Designing a minibinder against a Mov34/MPN/PAD-1 family protein

A phenylalanine on a beta strand marks the site considered here, on a Mov34/MPN/PAD-1 family protein from Comamonadaceae. Around it lie small alanines, a strand edge and charged residues. Everything said here about binding comes from computation, and neither the structures nor the outcomes have been measured.

The target sequence, possibly a single domain, is: MHTALAFRHALKVGAFILIEPTVASALAKHRQIASTDSEAGGILLGLRRGDHIHCTDYTEPGPKDRRSRNAFYRDQSHHQERALELWHGSGGLIDYLGEWHTHPQMHPIPSSTDLREWQLLLHRYSGPLLFAVQGTSEALWVGLGQGSAVTQLAPVALEPAKSDSI

The 67-residue starting binder is: MEALRLTAEESKKVWRAIDEAYREIQRRVKNGELGTPEEVEEAEEEDRKAIIELFKKILKKRKEQQQ

Co-folded model of the target and the binder:
Amino acid sequence: MHTALAFRHALKVGAFILIEPTVASALAKHRQIASTDSEAGGILLGLRRGDHIHCTDYTEPGPKDRRSRNAFYRDQSHHQERALELWHGSGGLIDYLGEWHTHPQMHPIPSSTDLREWQLLLHRYSGPLLFAVQGTSEALWVGLGQGSAVTQLAPVALEPAKSDSI
Amino acid sequence: MEALRLTAEESKKVWRAIDEAYREIQRRVKNGELGTPEEVEEAEEEDRKAIIELFKKILKKRKEQQQ
Repeated sequence: MHTALAFRHALKVGAFILIEPTVASALAKHRQIASTDSEAGGILLGLRRGDHIHCTDYTEPGPKDRRSRNAFYRDQSHHQERALELWHGSGGLIDYLGEWHTHPQMHPIPSSTDLREWQLLLHRYSGPLLFAVQGTSEALWVGLGQGSAVTQLAPVALEPAKSDSI
Repeated sequence: MEALRLTAEESKKVWRAIDEAYREIQRRVKNGELGTPEEVEEAEEEDRKAIIELFKKILKKRKEQQQ
């Protein structure tokens, strides 16, 4: 089943984040299902169209990354090389959006360490950054960071509430 | 809470609408039809409203199919 994931933008009403099926599938493939599976991670790549974000591409763990059950330390070289390939191959359209990693829990929640590391990224980049944490089930935690704040993204609602929200 | 899952057709339609709207604003800026940041923001707001309506149509269609 090839489905995309749609989220509301946390900071701009009416803007959306779309995560392509290939990205969602790749993150799911790295789930820490077995007790010996190491944490995986990478960067998220895609397009910005005004405030809308379209996550179309990603990087995956490589041999230089340092990994354990509960930690992923990304070696810059492999991930940066892939990002540059996509940026060049797309004529500069596909660019850095943020990062992803996995947790060995069913209901993924960013840790205090995750939040500190994301704050460092947010100091280095001017635009909002996209963060995703893949748990052991189908659950994917997705957040948007800007400035000093990281906010979990809400899905596009299926049921209207008393308020006019989507 | 799960993210809304879009079919391939729905995803293509949504992104096409977003991309077309963005490109039109860029064209209007380039040719002088939108000259101030306030004019650009107003145009972007109108486009965001249109994208919201597209999502509402998708959600309505799913509701009808569930009945």

That phenylalanine is the target's F16. The binder meets the site with a short strand, including L4 and L6, that pairs with the target's backbone. Its first helix, including W15, I18, D19 and Y22, faces the target's R49 and nearby residues. Its second helix brings I51, I52 and F55 against F16.

Each mutant is made from the incumbent, the best design so far, and compared with it. Changes always refer to binder residues and come in groups, so an outcome belongs to the whole group.

What does L6F+I18K+E41D do to the starting design? It brings a large predicted loss, and the mutant cannot be placed reliably on the target. In the incumbent, L6 lies against the target's A6, I18 against its R49 and H52, and E41 forms a salt bridge with its K12. A lysine beside an arginine may be repelled, while the shorter aspartate may struggle to reach K12.

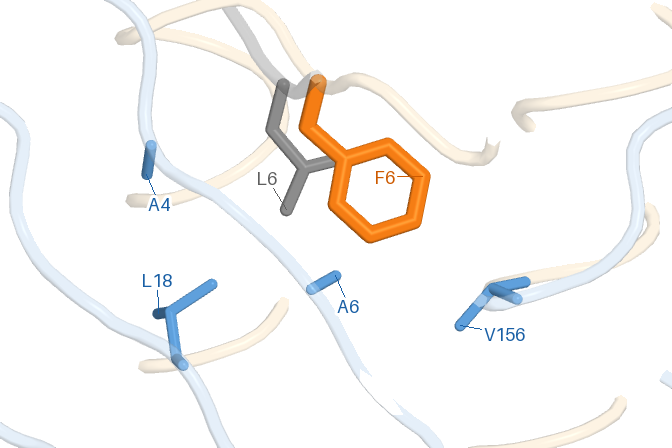
L6F overlaid on the earlier pose near target A4, A6 and L18, with the old side chain gray, the new one orange and target residues blue. In every panel, a dashed line is a polar contact in that particular model; the discussion ignores those that don't recur across predictions.

How does A3G+W15A+I18F fare? It scores far above the incumbent. The binder's F18 keeps the isoleucine's contacts with target R49 and H52 and extends to target F16 and L18. W15A gives up packing on the target's R49 and a hydrogen bond to its H54, while A3G loosens contact with its L5 and F7. Plausibly the new ring covers the nonpolar surface better, and removing the tryptophan gives it room. All three changes carry forward in the new incumbent.

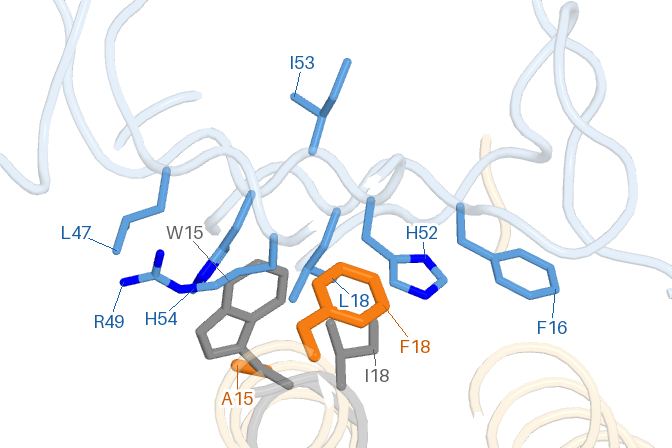
I18F and W15A with target F16, L18, R49, H52 and H54.

What follows from L4M+F18Y+D47A? Predicted binding is much weaker, with no dependable pose. The incumbent's L4 rests on target V156, and its D47 hydrogen-bonds to target H52, which alanine's side chain cannot do. Tyrosine keeps the ring at position 18 but adds a hydroxyl, which may be awkward to accommodate near the target's F16 and L18.

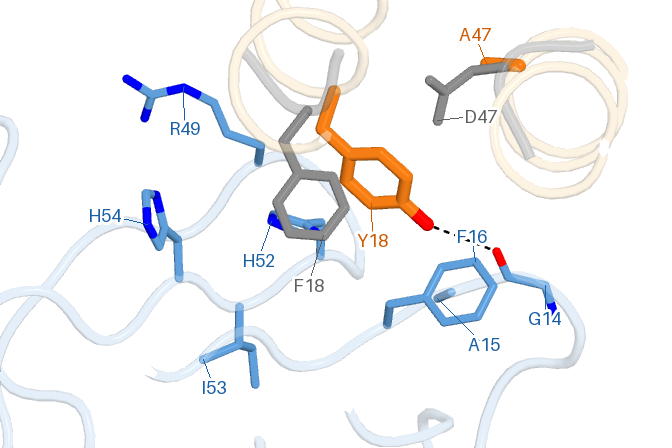
F18Y and D47A with target F16, R49, H52 and H54.

Where does L6H+E41Q+F55Y land? Far below the incumbent, and its modelled position is uncertain. Histidine brings polarity to the binder strand beside target A6, and glutamine removes the charge that paired with target K12. The incumbent's F55, on the second helix, sits against target A6, F16 and V156, whose side chains offer a hydroxyl no partner.

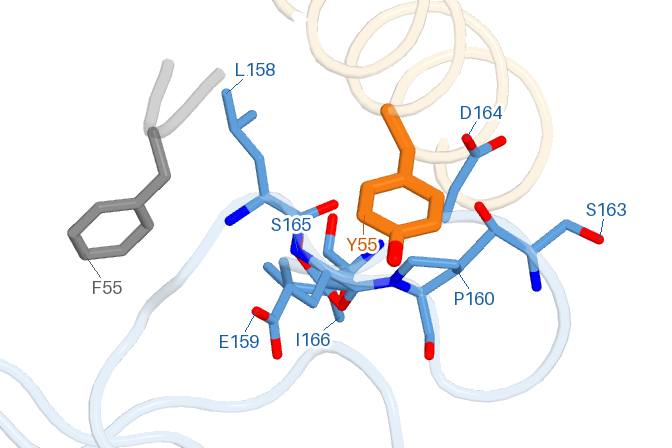
F55Y overlaid on the earlier pose, with target L158, E159, P160 and I166.

And D19S+E41W+F55Y? The predicted effect is strongly negative, and no trustworthy complex emerges. This mutant removes the acids from two salt bridges, binder D19 to target R49 and binder E41 to target K12. Tyrosine at 55 has now appeared in two losses, though the accompanying changes could account for either.

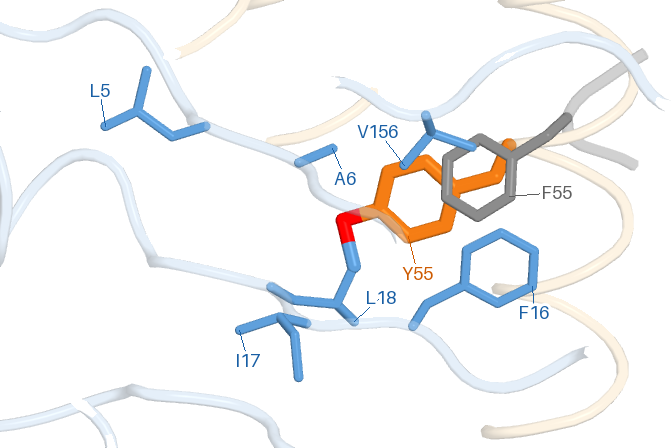
F55Y with target A6, F16, L18 and V156.

What happens with R5P+F18R+F55L? The modelled interaction gets much weaker and the binder has no settled placement. Its R5 only grazed the target, but proline lacks a backbone NH and could distort the pairing strand. Both binder phenylalanines that lay against target F16 are also gone, one replaced by a positive charge near target R49.

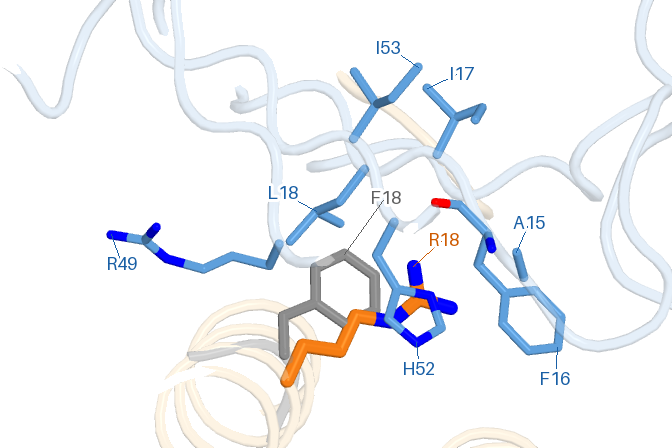
F18R overlaid on the earlier pose, with target F16, L18, R49 and H52.

How does F18E+Y22Q+I52H compare? It scores far below the incumbent, without a credible pose. Glutamate might seem a natural partner for the target's R49, but it cannot cover target F16 and L18 as a ring does. The binder also loses Y22's ring against target R49 and G50, and I52's nonpolar contact with target G14 and F16. Trading this much packing for polar groups is a likely cost.

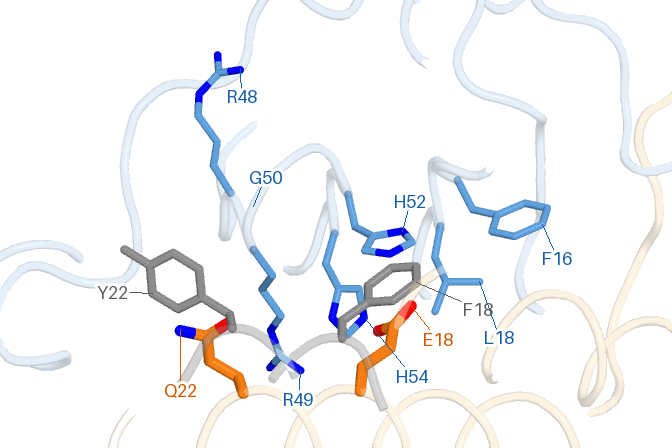
F18E and Y22Q with target F16, R49, G50 and H52.

What comes of L6T+I51F+L59W? A large predicted loss, with the binding geometry unresolved. The incumbent's I51 fits against target F16 and H52, and its L59 against target A157 and L158. Bigger rings could crowd these second-helix contacts, while threonine, although comfortable in strands, offers target A6 less nonpolar surface than leucine.

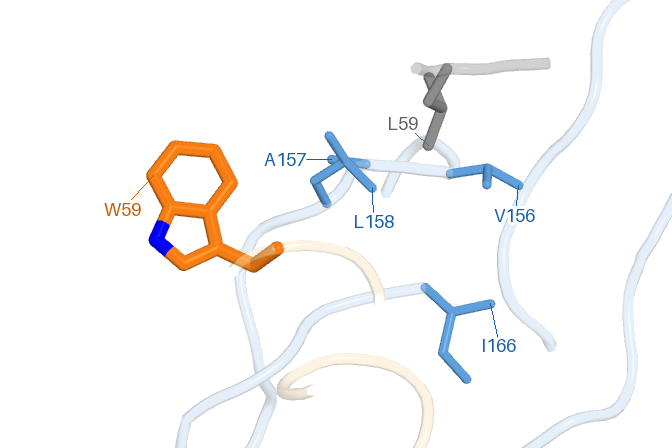
L59W overlaid on the earlier pose, with target V156, A157, L158 and I166.

What is the effect of R5Y+L6Y+D47Y? Predicted binding is far weaker, and the arrangement of the chains is unclear. The binder's L6 hydrogen-bonds through its backbone to target A4. Tyrosine can in principle do the same, so any cost there probably comes from fitting its side chain. The bulky replacement for binder D47 may also disrupt the hydrogen bond to target H52.

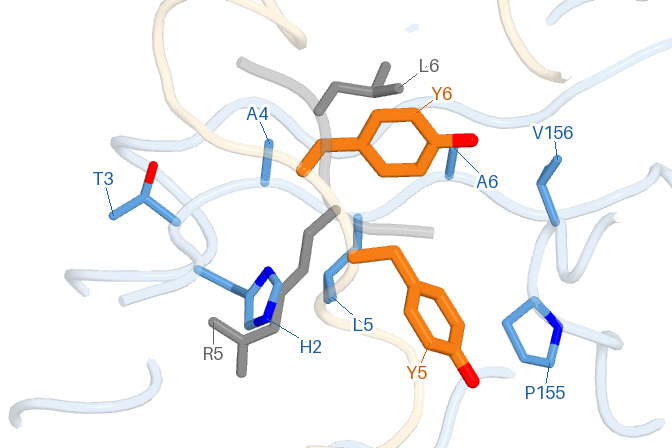
L6Y and R5Y with target T3, A4, L5 and A6.

How does the target respond to L4H+L6K+R48D? The modelled interaction weakens greatly, leaving no reliable pose. Both strand leucines, which met target V156 and A6, turn polar. The incumbent's R48, on the second helix, hydrogen-bonds to the backbone of target V13 and forms a salt bridge with target D51. Aspartate might suit the nearby target K12, but it would probably forfeit both interactions and repel D51.

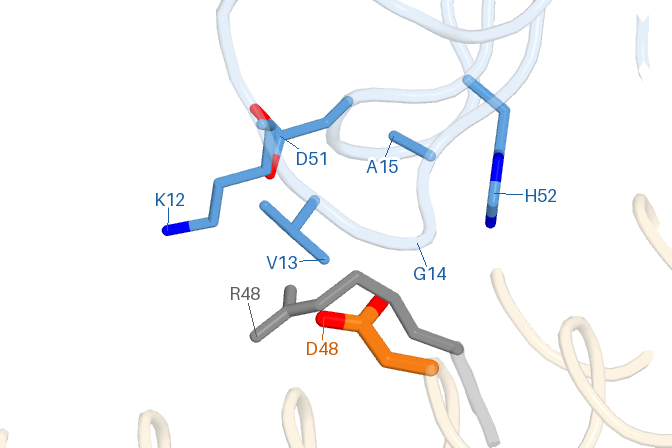
R48D overlaid on the earlier pose, with target K12, V13, G14 and D51.

What about E2S+S11A+I52T? This is a predicted gain. The binder's S2 brushes much the same residues as the glutamate did, including target E138, so removing a negative charge may ease repulsion. Its A11 stays lightly against target A4 and L18, and its T52 keeps target F16 while letting go of G14. The contacts change too little to explain the gain firmly. This mutant becomes the incumbent, with all three changes retained.

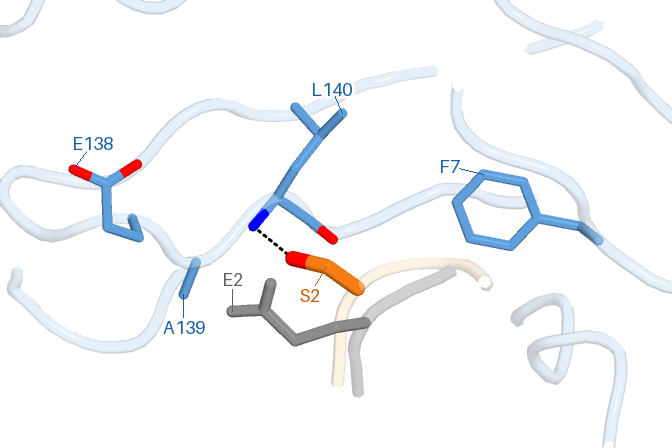
E2S with target F7, E138, A139 and L140.

Which way does G3A+F18M+D19Q go? It scores below the incumbent. The binder's F18, which by now reaches target F16, L18, R49, H52 and H54, gives way to a methionine that packs only on H52. Q19 still meets target R49, but through a hydrogen bond instead of a salt bridge. Restored packing of binder A3 on target L5 and F7 apparently does not compensate.

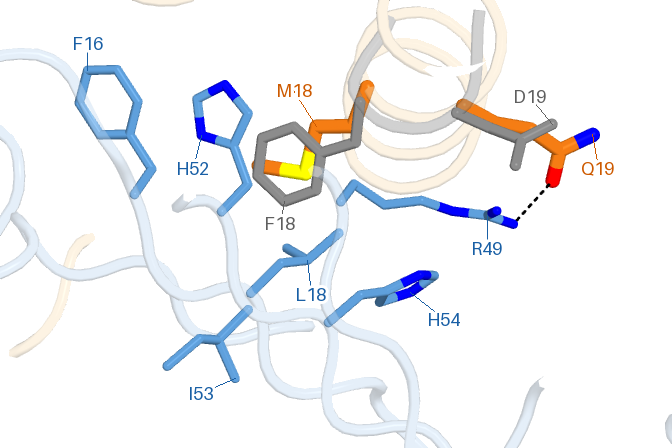
F18M and D19Q with target F16, L18, R49 and H52.

What does L4F+F18I+F55N yield? The predicted effect is heavily negative, and the pose cannot be trusted. A ring replaces the binder leucine beside target V156, and asparagine puts a polar amide by target A6 and F16. Isoleucine at 18 allowed a pose in the starting design, so it seems unlikely to be the whole explanation, although W15 accompanied it then.

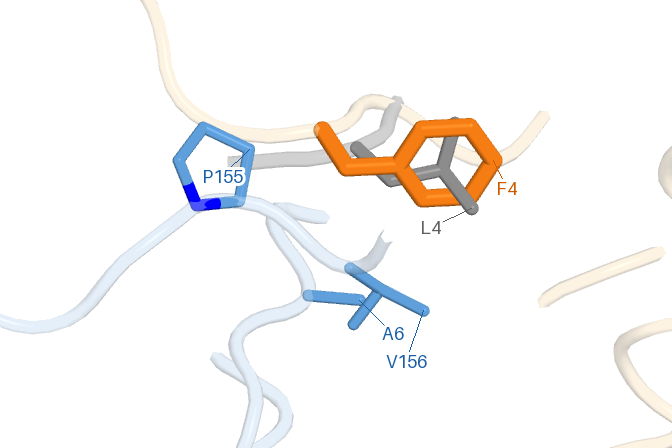
L4F with target A6, P155 and V156.

How do F18M+F55V+L59I work together? Predicted binding is weaker. The binder's M18 holds target F16, R49 and H52 but misses L18 and H54. Its V55 keeps target F16 but loses A6 and V156, and its I59 keeps target L158 but loses A157. Binder V14 also parts from target L18. Every replacement is hydrophobic, which suggests that reach and shape matter as well as nonpolar character.

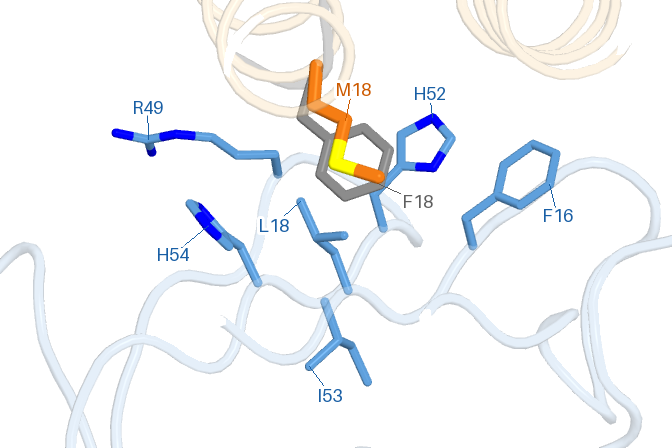
F18M with target F16, L18, R49, H52 and H54.

Where does F18L+R48L+L59R leave the design? Far below the incumbent in predicted binding. The binder's new L18 packs only on target H52. Its L48 touches target G14 and H52 but loses the arginine's bonds to V13 and D51, and the salt bridge from binder E41 to target K12 disappears too. Binder R59 gains a hydrogen bond to the backbone of target L158 and packs on E159 and P160, but these peripheral additions seem unable to offset the central losses.

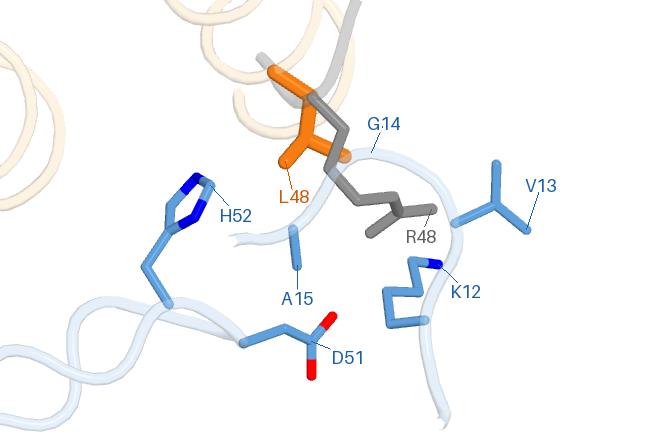
R48L with target K12, V13, G14, D51 and H52.

What results from L6F+D19M+E44M? The modelled interaction gets far weaker, with no convincing placement. Replacing binder E44 removes a negative charge close to target D51, which looks helpful on paper. Any benefit may be swamped by losing binder D19's salt bridge to target R49, or by the larger side chain beside target A6.

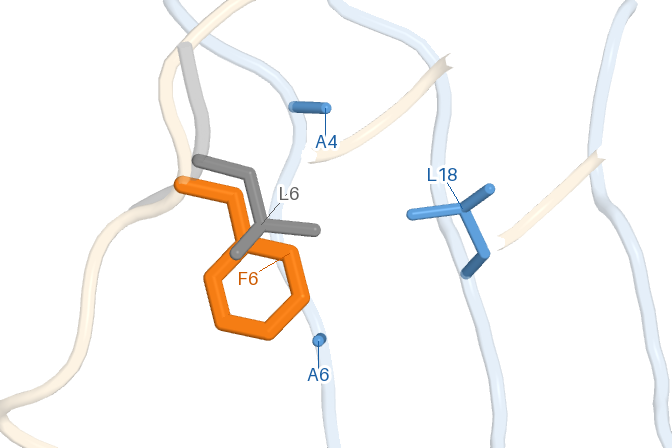
L6F overlaid on the earlier pose, with target A4, A6 and L18.

What does A15P+Y22F+R48K bring? A steep predicted loss, and the binder's position is again uncertain. Its A15 only skims target L18 and H54, but it lies within the first helix, which proline could kink. Y22F keeps a ring to offer target R49. R48K keeps the charge, though lysine may not bridge target V13 and D51 as arginine's broader tip does.

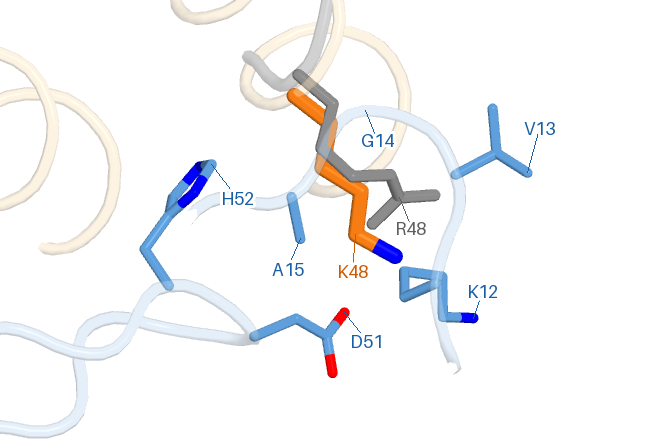
R48K overlaid on the earlier pose, with target K12, V13, G14 and D51.

How does R5L+V14Q+F18W turn out? It scores far below the incumbent and has no well-defined pose. The binder's R5 made only glancing contacts, but its V14 packed on target L18, where glutamine is a less natural partner. Tryptophan keeps position 18 aromatic yet may be too large for the space between target F16, R49 and H52.

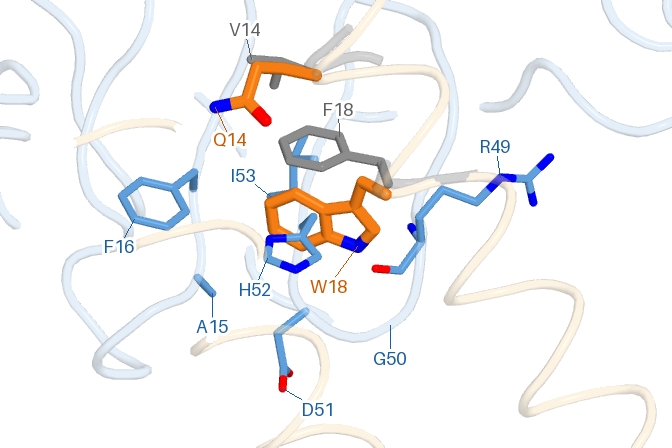
F18W and V14Q overlaid on the earlier pose, with target F16, R49, G50 and H52.

The best design overall carries E2S+A3G+S11A+W15A+I18F+I52T. It scores far above the start, and its interface is predicted with confidence.

Its sequence is: MSGLRLTAEEAKKVARAFDEAYREIQRRVKNGELGTPEEVEEAEEEDRKAITELFKKILKKRKEQQQ

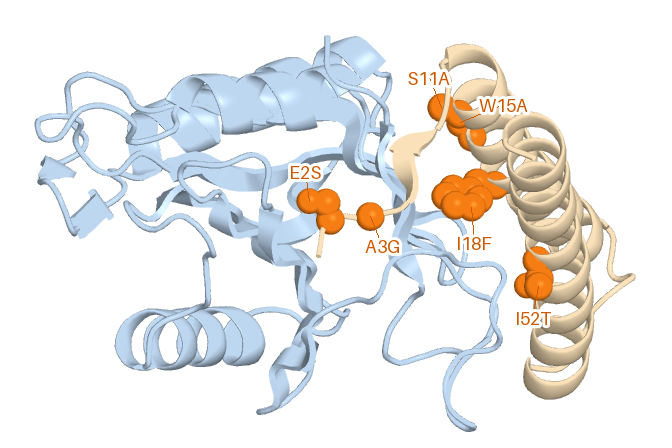
The final complex, with the target pale blue, the binder pale orange and side chains that differ from the start as orange spheres.

The predictions favor a binder that surrounds the target's F16 with well-fitted, largely nonpolar side chains. Phenylalanine at binder position 18, alongside a small residue at 15, spans target F16, L18, R49, H52 and H54. Phenylalanine at 55 links target F16 to A6 and V156, supported by I51, while threonine is accepted at 52. Every mutant replacing either phenylalanine scores lower, though none tests that change alone.

They also favor keeping binder L4 and L6 on the strand paired with target A6 and A4, V14 against target L18, and L59 against target A157 and L158. Around this core, the preferred binder offers D19 and the Y22 ring to target R49, E41 to target K12, D47 to target H52, and R48 to target D51 and the V13 backbone.

The changes to avoid, as far as these grouped predictions can tell, are charges or extra bulk at binder position 18, smaller or more polar residues at 55, replacements for the strand leucines, prolines within the strand or first helix, and removal of the salt bridges around the nonpolar core.